# Reviewing a minibinder against a DUF1492 domain-containing protein

The target is a DUF1492 domain-containing protein, and the sequence used here may be just one domain of it.

Target sequence: MLNQEVEPIKEEGVKVTAKEYLLQIKEQKQNIRKQEEYIQRLRDSLTIAGISYDKERIQSSPDPDKFAKIFGQIDEEEQRLEDMKTRFVNTRVKIINQIHQLAEEKHQNVLYLVYVDDKTLKKASQEMCFSYEYVKELHGAALQAFDLMFPPQSA

Starting binder, a 68-residue minibinder: SKEYSAEERAKTMRYMYRRFVELTGDGEAFLRMAEARREATEGLSENEQFIVFIEFFVAKIQLILEAQ

Predicted structure:
């Protein structure tokens, strides 16, 4: 609300909070799933546009230029998907290693459950056998500890 | 028909190979099939051979999918 009066707009380096940084795992998983769905839609378009089981399989049905275009596009998108998966694996490993460097084991555990295992704070509290209110506090403290050990870098 | 660059043809051929392996498990069969089709269309341009192979591949995949 009062943020609406914040000074616009200097070209400053983009700062990434610990929370935004740690959310990369969830965001990359979602992007991978969306890419997989897009590729599936490209494959499905071949059934509607050129490969019809209800139509006679006579050479006059499919347009080979449509297949050439879509096959080529699927190749490109599958390469992009593979690159996304490689980046995801590397990001996940890096983040897990960073979490394990935190001094407090309780900080390690809450960040792992929330950001690597994608659990809610309520689920995390149940697994840690702590109250929900305590785990909310612990989560905030863990993020501060992460920020101190791994200061934000440009995105 | 459109003229395709070597790179465009390679992308399409890679997808066809991966799709064939996905459905049949047999990449060697794809390579033999591609070579046999190239020999059968000797004398055609690269682009013409590419187009003919796409038509052949689409028909082949439809038969495989119908058998499943």
């Amino acid at each position: 609300m009062l943020n609406q009066e914040v000074e616009p707009i200097k070209e400053e380096g983009v700062k990434v909070t610990a929370k935004e940084y740690l959310l990369q795992i969830k965001e990359q998983k979602q992007n991978i799933r969306k890419q997989e769905e897009y590729i599936q839609r490209l494959r499905d378009s071949l059934t509607i546009a050129g490969i019809s089981y209800d139509k006679e399989r006579i050479q006059s049905s499919p347009d080979p230029d449509k297949f050439a275009k879509i096959f080529g596009q699927i190749d490109e998108e599958e390469q992009r998907l593979e690159d996304m998966k490689t980046r995801f694996v590397n990001t996940r490993v890096k983040i897990i290693n960073q979490i394990h460097q935190l001094a407090e084991e309780k900080h390690q555990n809450v960040l792992y459950l929330v950001y690597v295992d994608d659990k809610t704070l309520k689920k995390a509290s149940q697994e840690m056998c702590f109250s929900y209110e305590y785990v909310k506090e612990l989560h905030g403290a863990a993020l501060q500890a992460f920020d101190l050990m791994f200061p934000p870098q440009s995105a | 028909s459109k003229e395709y660059s070597a790179e465009e043809r390679a992308k399409t051929m890679r997808y066809m190979y991966r799709r064939f392996v996905e459905l049949t498990g047999d990449g060697e069969a794809f390579l033999r099939m591609a070579e046999a089709r190239r020999e059968a269309t000797e004398g055609l341009s690269e682009n013409e051979q590419f187009i003919v192979f796409i038509e052949f591949f689409v028909a082949k995949i439809q038969l495989i999918l119908e058998a499943q």

The site centres on a target helix that presents a nonpolar face of P64, F67, A68, F71 and I74, with acidic D65 at one end and D75, E76 and E78 at the other. Alongside lie the target's R43, on a neighbouring helix, and the stretch that connects the two helices. The binder meets this surface with helix 1, helix 3 and its N-terminal loop.

Every structure and binding effect described here is a computer prediction, not a measurement. Each mutant is built from the current lead, the best design up to that point, and compared with it. Changes always refer to binder residues.

## The contact faces of helices 1 and 3

The first mutant is R14M+E66L. In the starting binder, R14 on helix 1 forms a salt bridge with target D75, and E66 on helix 3 rests against target Y53. Computed binding goes down sharply, and the binder can no longer be placed reliably. Methionine cannot pair with an aspartate's charge, which may contribute, though either change could be responsible.

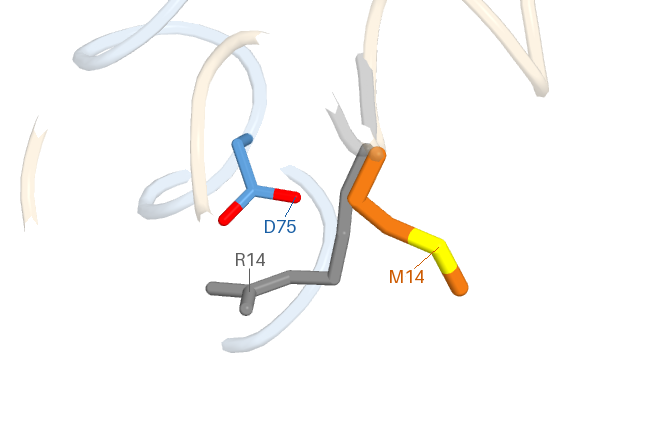
R14M beside target D75, with the mutant laid onto the earlier pose, the old side chain in gray, the new one in orange and target residues in blue. Each close-up shows one of several predicted models, with close polar atoms joined by dashes; the text follows the consensus of the predictions, so the two can differ.

V58I+A59P alters adjacent positions in helix 3. Binder V58 touches target I51, F67 and F71, while A59 has no consistent partner. Here too computed binding falls a long way, leaving no trustworthy pose. Proline lacks the backbone hydrogen that a helix uses, so a distorted helix 3 is a plausible cause.

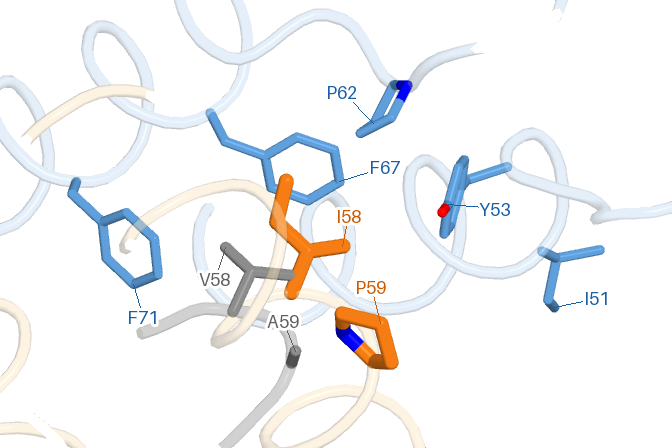
V58I+A59P with target I51, Y53, P62, F67 and F71.

T12A+Y15A shortens two side chains on helix 1. Binder T12 hydrogen bonds to the backbone of target A68 and touches F71, and binder Y15 lies against target F71 and I74. Computed binding goes up, making this the current lead. The pose shifts: A12 only grazes target F71, while A15 sits against target F71, I74 and D75. Binder I54 trades target P64 for F67 and F71, and binder R19 comes to rest on target R43. Less bulk on helix 1 probably lets the binder seat better on the nonpolar face, although the two changes cannot be credited separately.

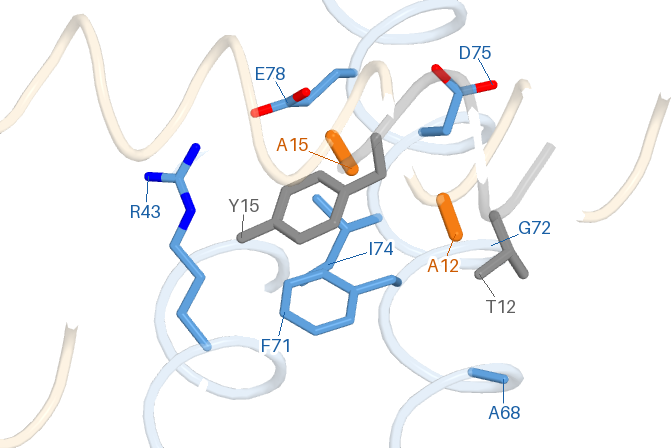
T12A+Y15A among target A68, F71, I74 and D75.

R14N+I51V replaces the arginine that pairs with target D75 and the helix 3 isoleucine that touches target P64. The result is a large drop in computed binding. Binder V51 still reaches target P64, but N14 hardly meets target D75. The lost salt bridge is the likelier explanation, since both mutants that remove R14 fare badly.

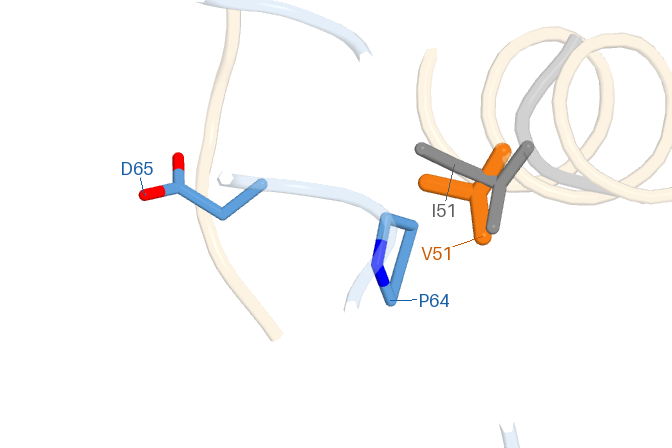
The binder's I51V next to target P64 and D65.

In M16R+L63N, the residues replaced are binder M16, which lies on target F71, and binder L63, which touches target I51. Computed binding goes down steeply, with no dependable complex to inspect. Both changes put polar groups against nonpolar partners, and burying such groups is likely to be costly.

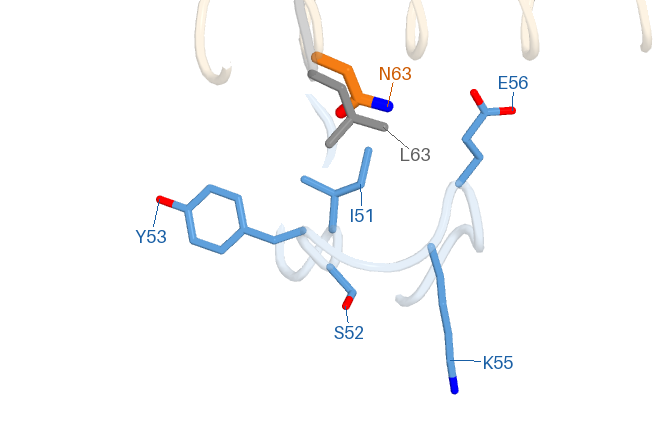
L63N near target I51, S52 and Y53, with the mutant laid onto the earlier pose.

## Helix 1 and the edges of the nonpolar face

K11Y+R19Y exchanges two basic residues for tyrosines. Binder K11 contacts target D75 and forms a salt bridge with E76, whereas binder R19 lies against the like-charged target R43. Computed binding is far lower, and the pose is unresolved. Losing the K11 charge pair may outweigh any relief from repulsion at position 19.

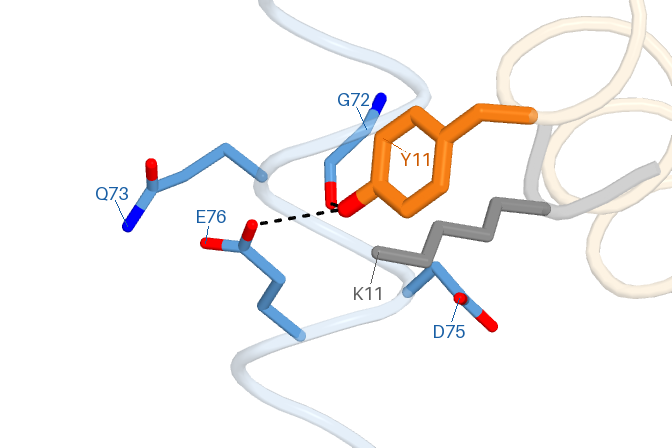
K11Y with target G72, Q73, D75 and E76.

R19F+I51L again replaces the arginine beside target R43, this time along with the isoleucine on target P64. Computed binding rises, and both changes pass into the current lead. F19 leans on target R43 and L51 keeps the contact with target P64. Meanwhile binder V58 loses target L46 and I48, and binder Q62 loses a hydrogen bond to the target's I48 backbone. An aromatic ring can lie against arginine without repelling it, which may explain the gain, though L51 could share in it.

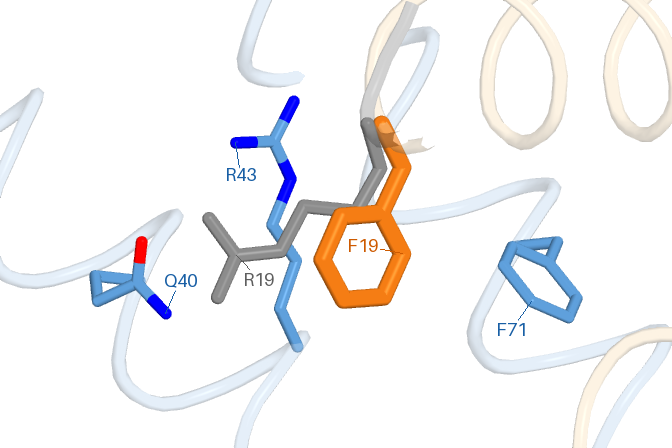
R19F with target Q40, R43 and F71.

Next comes A15F+E22P+E55Q. Binder A15 touches target F71, I74 and D75, E22 pairs with target R43, and E55 rests on target P64. Computed binding goes down. F15 reaches target L46, F71 and I74, and Q55 stays on target P64, but P22 has no lasting contact. Despite some gains elsewhere, binder F19 leaves target R43 and binder I54 leaves target F67. Renewed bulk at position 15 and a proline in helix 1 are both reasonable suspects.

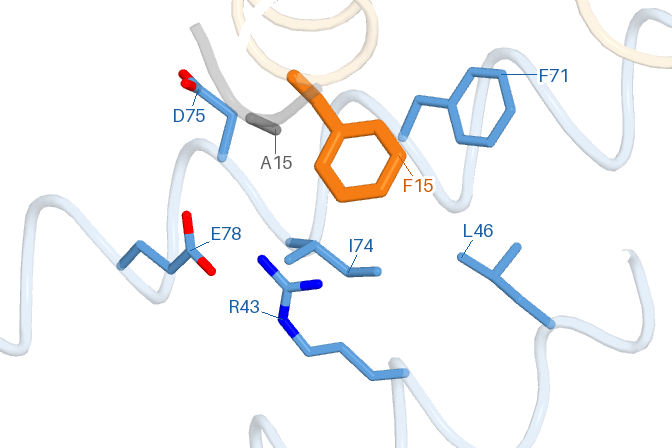
A15F among target L46, F71, I74 and D75.

Y4I+F19A removes two aromatic rings. In the binder's N-terminal loop, Y4 hydrogen bonds to target D65 and touches A68, while F19 on helix 1 lies against target R43. Computed binding drops heavily, and no reliable pose emerges. Isoleucine cannot make tyrosine's side-chain hydrogen bond and alanine has little reach, so both sites may suffer.

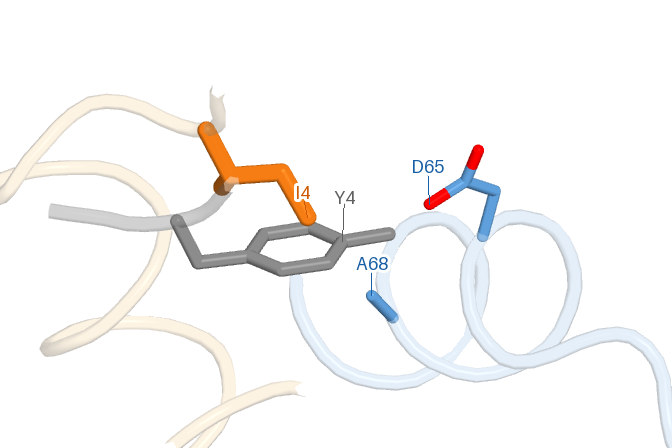
Y4I beside target D65 and A68.

## The target's connecting stretch and the binder's periphery

A59L+I61V concerns two marginal positions on helix 3: A59 has no regular target contact, and I61 just brushes target T47. This mutant lowers computed binding. L59 now touches target P62 and V61 touches target I51. Other contacts also form, while binder V58 loses target F71 and binder Q62 loses target T47. These mixed gains and losses do not clearly explain the decline.

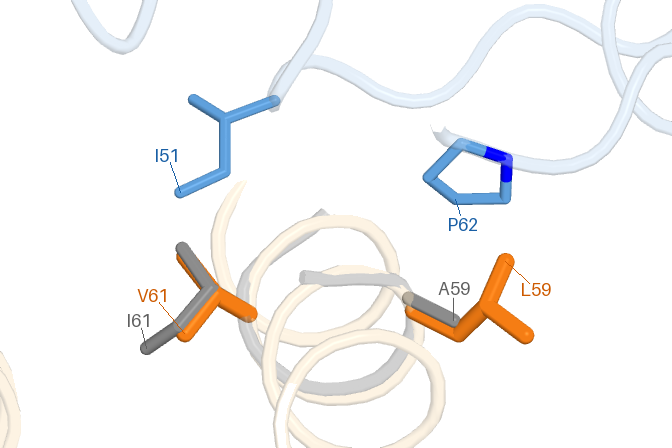
A59L+I61V near target I51 and P62, with the old binder laid onto the new pose.

K2Y+F20Y+Q62R spans the binder. K2 lightly touches target D65, F20 has no steady partner, and Q62 rests on target T47. Computed binding stays about level, so the changes are not kept. Y2 lies against target D65 and Y20 remains unengaged. R62 hydrogen bonds to the backbone of target G50 and S60 and touches S52 and Y53. Losses elsewhere, of binder R18's packing against target E78 and V58's against target F71, may offset these additions.

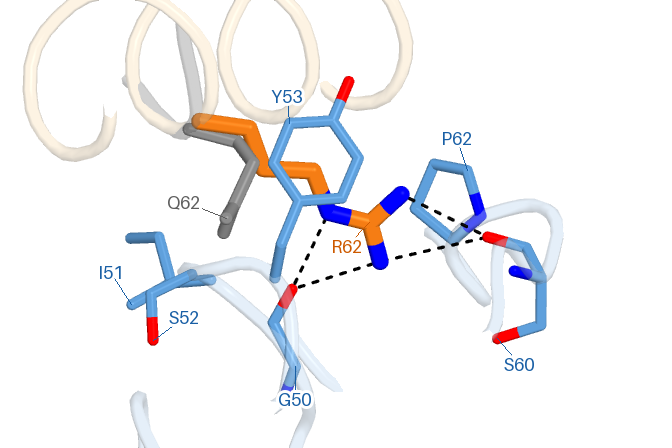
Q62R with target G50, S52, Y53 and S60, with the old binder laid onto the new pose.

K2Y+A34V again replaces the lysine that grazes target D65, together with a helix 2 alanine that has no stable target contact. There is little movement in computed binding, and the current lead stands. Y2 only skims target D65 and V34 finds no partner, though binder A12 settles onto target F71. Both changed positions seem peripheral.

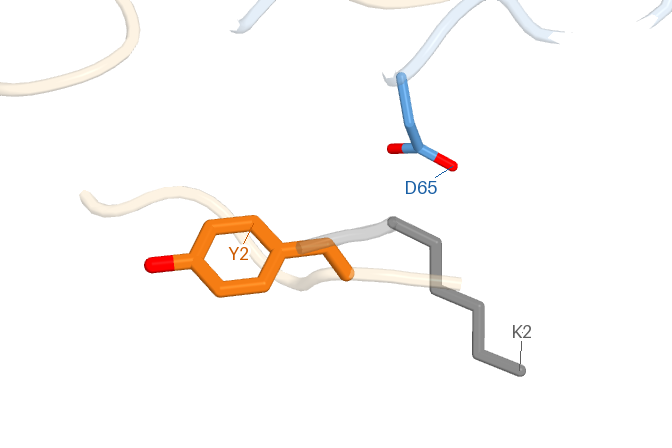
K2Y beside target D65.

L31D+Q62R changes L31, another helix 2 residue outside the interface, and the glutamine on target T47. Computed binding is again essentially unchanged, and neither change is carried forward. D31 stays out of contact, while R62 hydrogen bonds to the backbone of target G50 and touches S52, Y53 and P62. The same R18 and V58 packing is lost as with the earlier Q62R, suggesting that this arginine redistributes contacts without a net benefit.

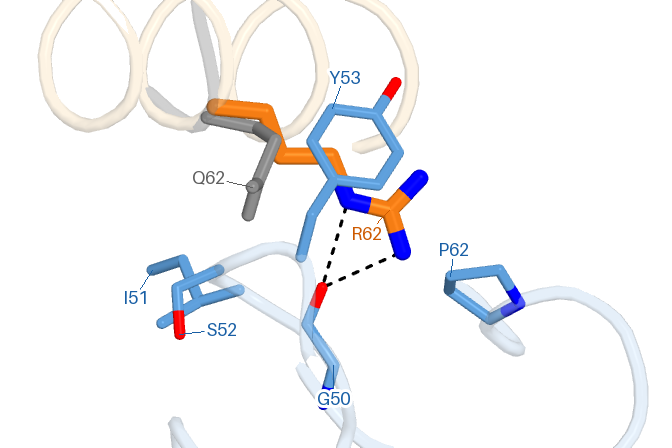
Q62R with target G50, S52, Y53 and P62, with the old binder laid onto the new pose.

## Between target R43 and F71

F19W+Q62N+L65R replaces the phenylalanine against target R43 and two helix 3 residues that both touch target T47. Computed binding goes up, and the mutant becomes the current lead. W19 spans target R43, L46 and F71. N62 keeps target T47 and hydrogen bonds to the L46 backbone, and R65 forms a salt bridge with target D44. The larger ring plausibly helps by bridging both target helices, but its share cannot be separated from that of the other changes.

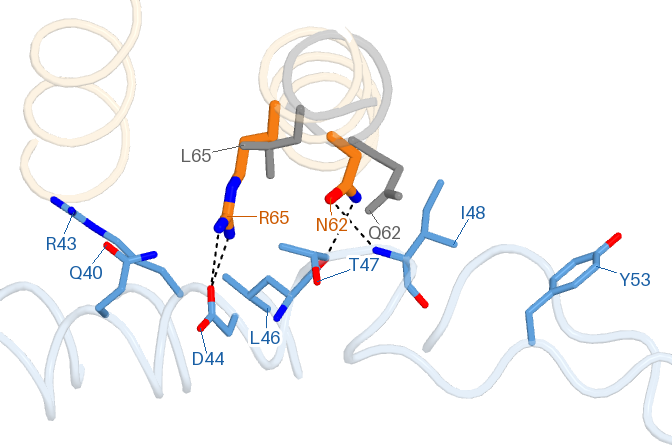
Q62N+L65R with target R43, D44, L46 and T47.

E22A+R65K changes the binder's salt-bridge partners for target R43 and D44, respectively. Computed binding holds roughly steady, and the current lead is retained. Both bridges disappear: A22 scarcely reaches target R43, and K65 lies on target T47, as binder W19 now does too. These charge pairs appear dispensable, or else the new packing compensates for them.

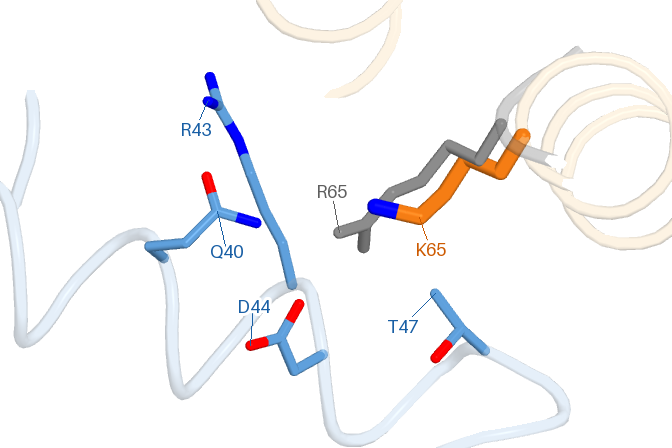
R65K near target Q40, R43, D44 and T47.

R18H+I54W involves both contact helices. Binder R18 forms salt bridges with target D75 and E78, and binder I54 sits on target F67, A68 and F71. A steep fall in computed binding follows. H18 hydrogen bonds to target E78 but makes neither bridge, and W54 keeps target F67 and F71 while losing A68. Binder R14 and A15 also stop packing against target D75. Weaker charge pairing, crowding by tryptophan or both could account for this.

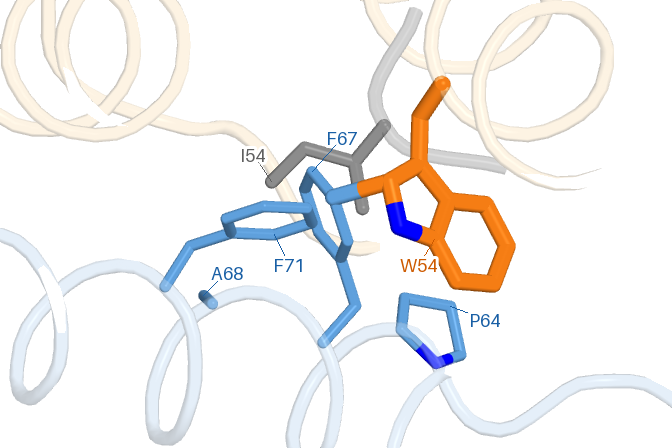
I54W among target P64, F67, A68 and F71.

A15Y+E22R restores the original tyrosine where A15 touches target F71, I74 and D75, and reverses the charge of the glutamate paired with target R43. Computed binding goes down by a wide margin. Y15 keeps alanine's partners and adds target E78, but binder W19 loses target R43 and binder I54 loses target F71. R22 places a positive charge near target R43. The tyrosine may prop the interface apart, with repulsion adding to the cost.

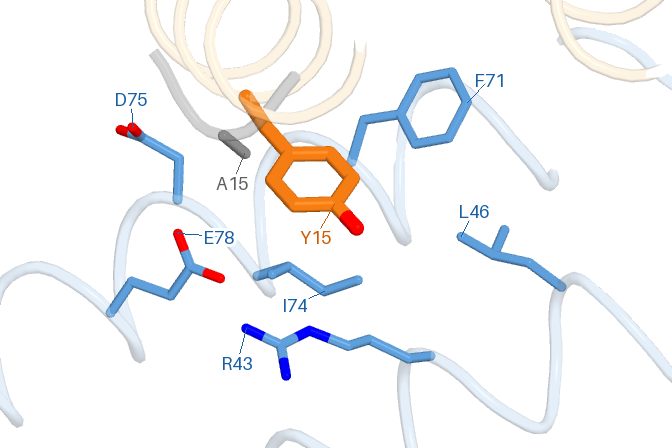
A15Y with target F71, I74, D75 and E78.

A15Y+W19R+N62Q returns three positions to their starting residues. A15 sits on target F71, I74 and D75, W19 covers target R43, L46 and F71, and N62 engages target T47 and the L46 backbone. Computed binding falls sharply. Y15 touches target F71 and I74, R19 faces the like charge of target R43, and Q62 has no persistent contact. Binder R65 also loses its bridge to target D44. The result supports the replaced residues as a group without ranking them.

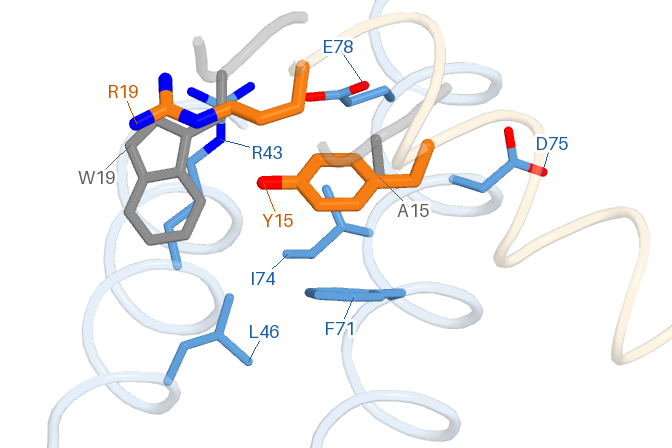
A15Y+W19R with target R43, L46, F71 and I74.

## The interface as a whole

The best design overall is the lead produced by F19W+Q62N+L65R. Relative to the start it carries T12A+Y15A+R19W+I51L+Q62N+L65R. Its computed binding is far higher, and its interface is predicted with confidence.

Final binder sequence: SKEYSAEERAKAMRAMYRWFVELTGDGEAFLRMAEARREATEGLSENEQFLVFIEFFVAKINLIREAQ

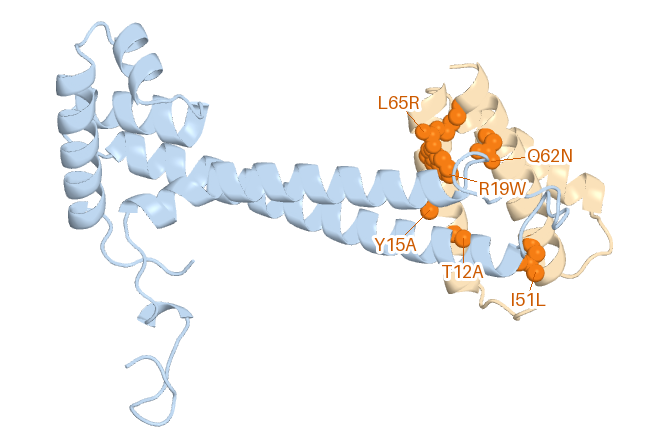
The final complex, with the target in pale blue, the binder in pale orange and side chains that differ from the start as orange spheres.

The predictions favor a close nonpolar fit around target F71, supplied by binder A15, M16, W19, I54, F57 and V58. Because every mutant combines changes, preferences at single positions remain inferences. The most consistent are a small side chain at binder position 15, introduced alongside alanine at 12, and phenylalanine or tryptophan at 19, facing target R43. Binder F50 and L51 extend the nonpolar contact to target A68 and P64.

Around that core, the predictions favor positive side chains at binder positions 11, 14 and 18, opposite target D75, E76 and E78. The best design also has hydrogen bonds from binder Y4 to target D65 and from binder N62 to the target's L46 backbone. The salt bridges from binder positions 22 and 65 look more negotiable, and extra contacts with target G50 to Y53 bring no predicted gain.

The changes to avoid, on this computed evidence, are prolines in the contact helices, bulky rings at binder positions 15 and 54, a charge at 16, arginine facing target R43, and removal of the basic residues that meet the target's acidic patch.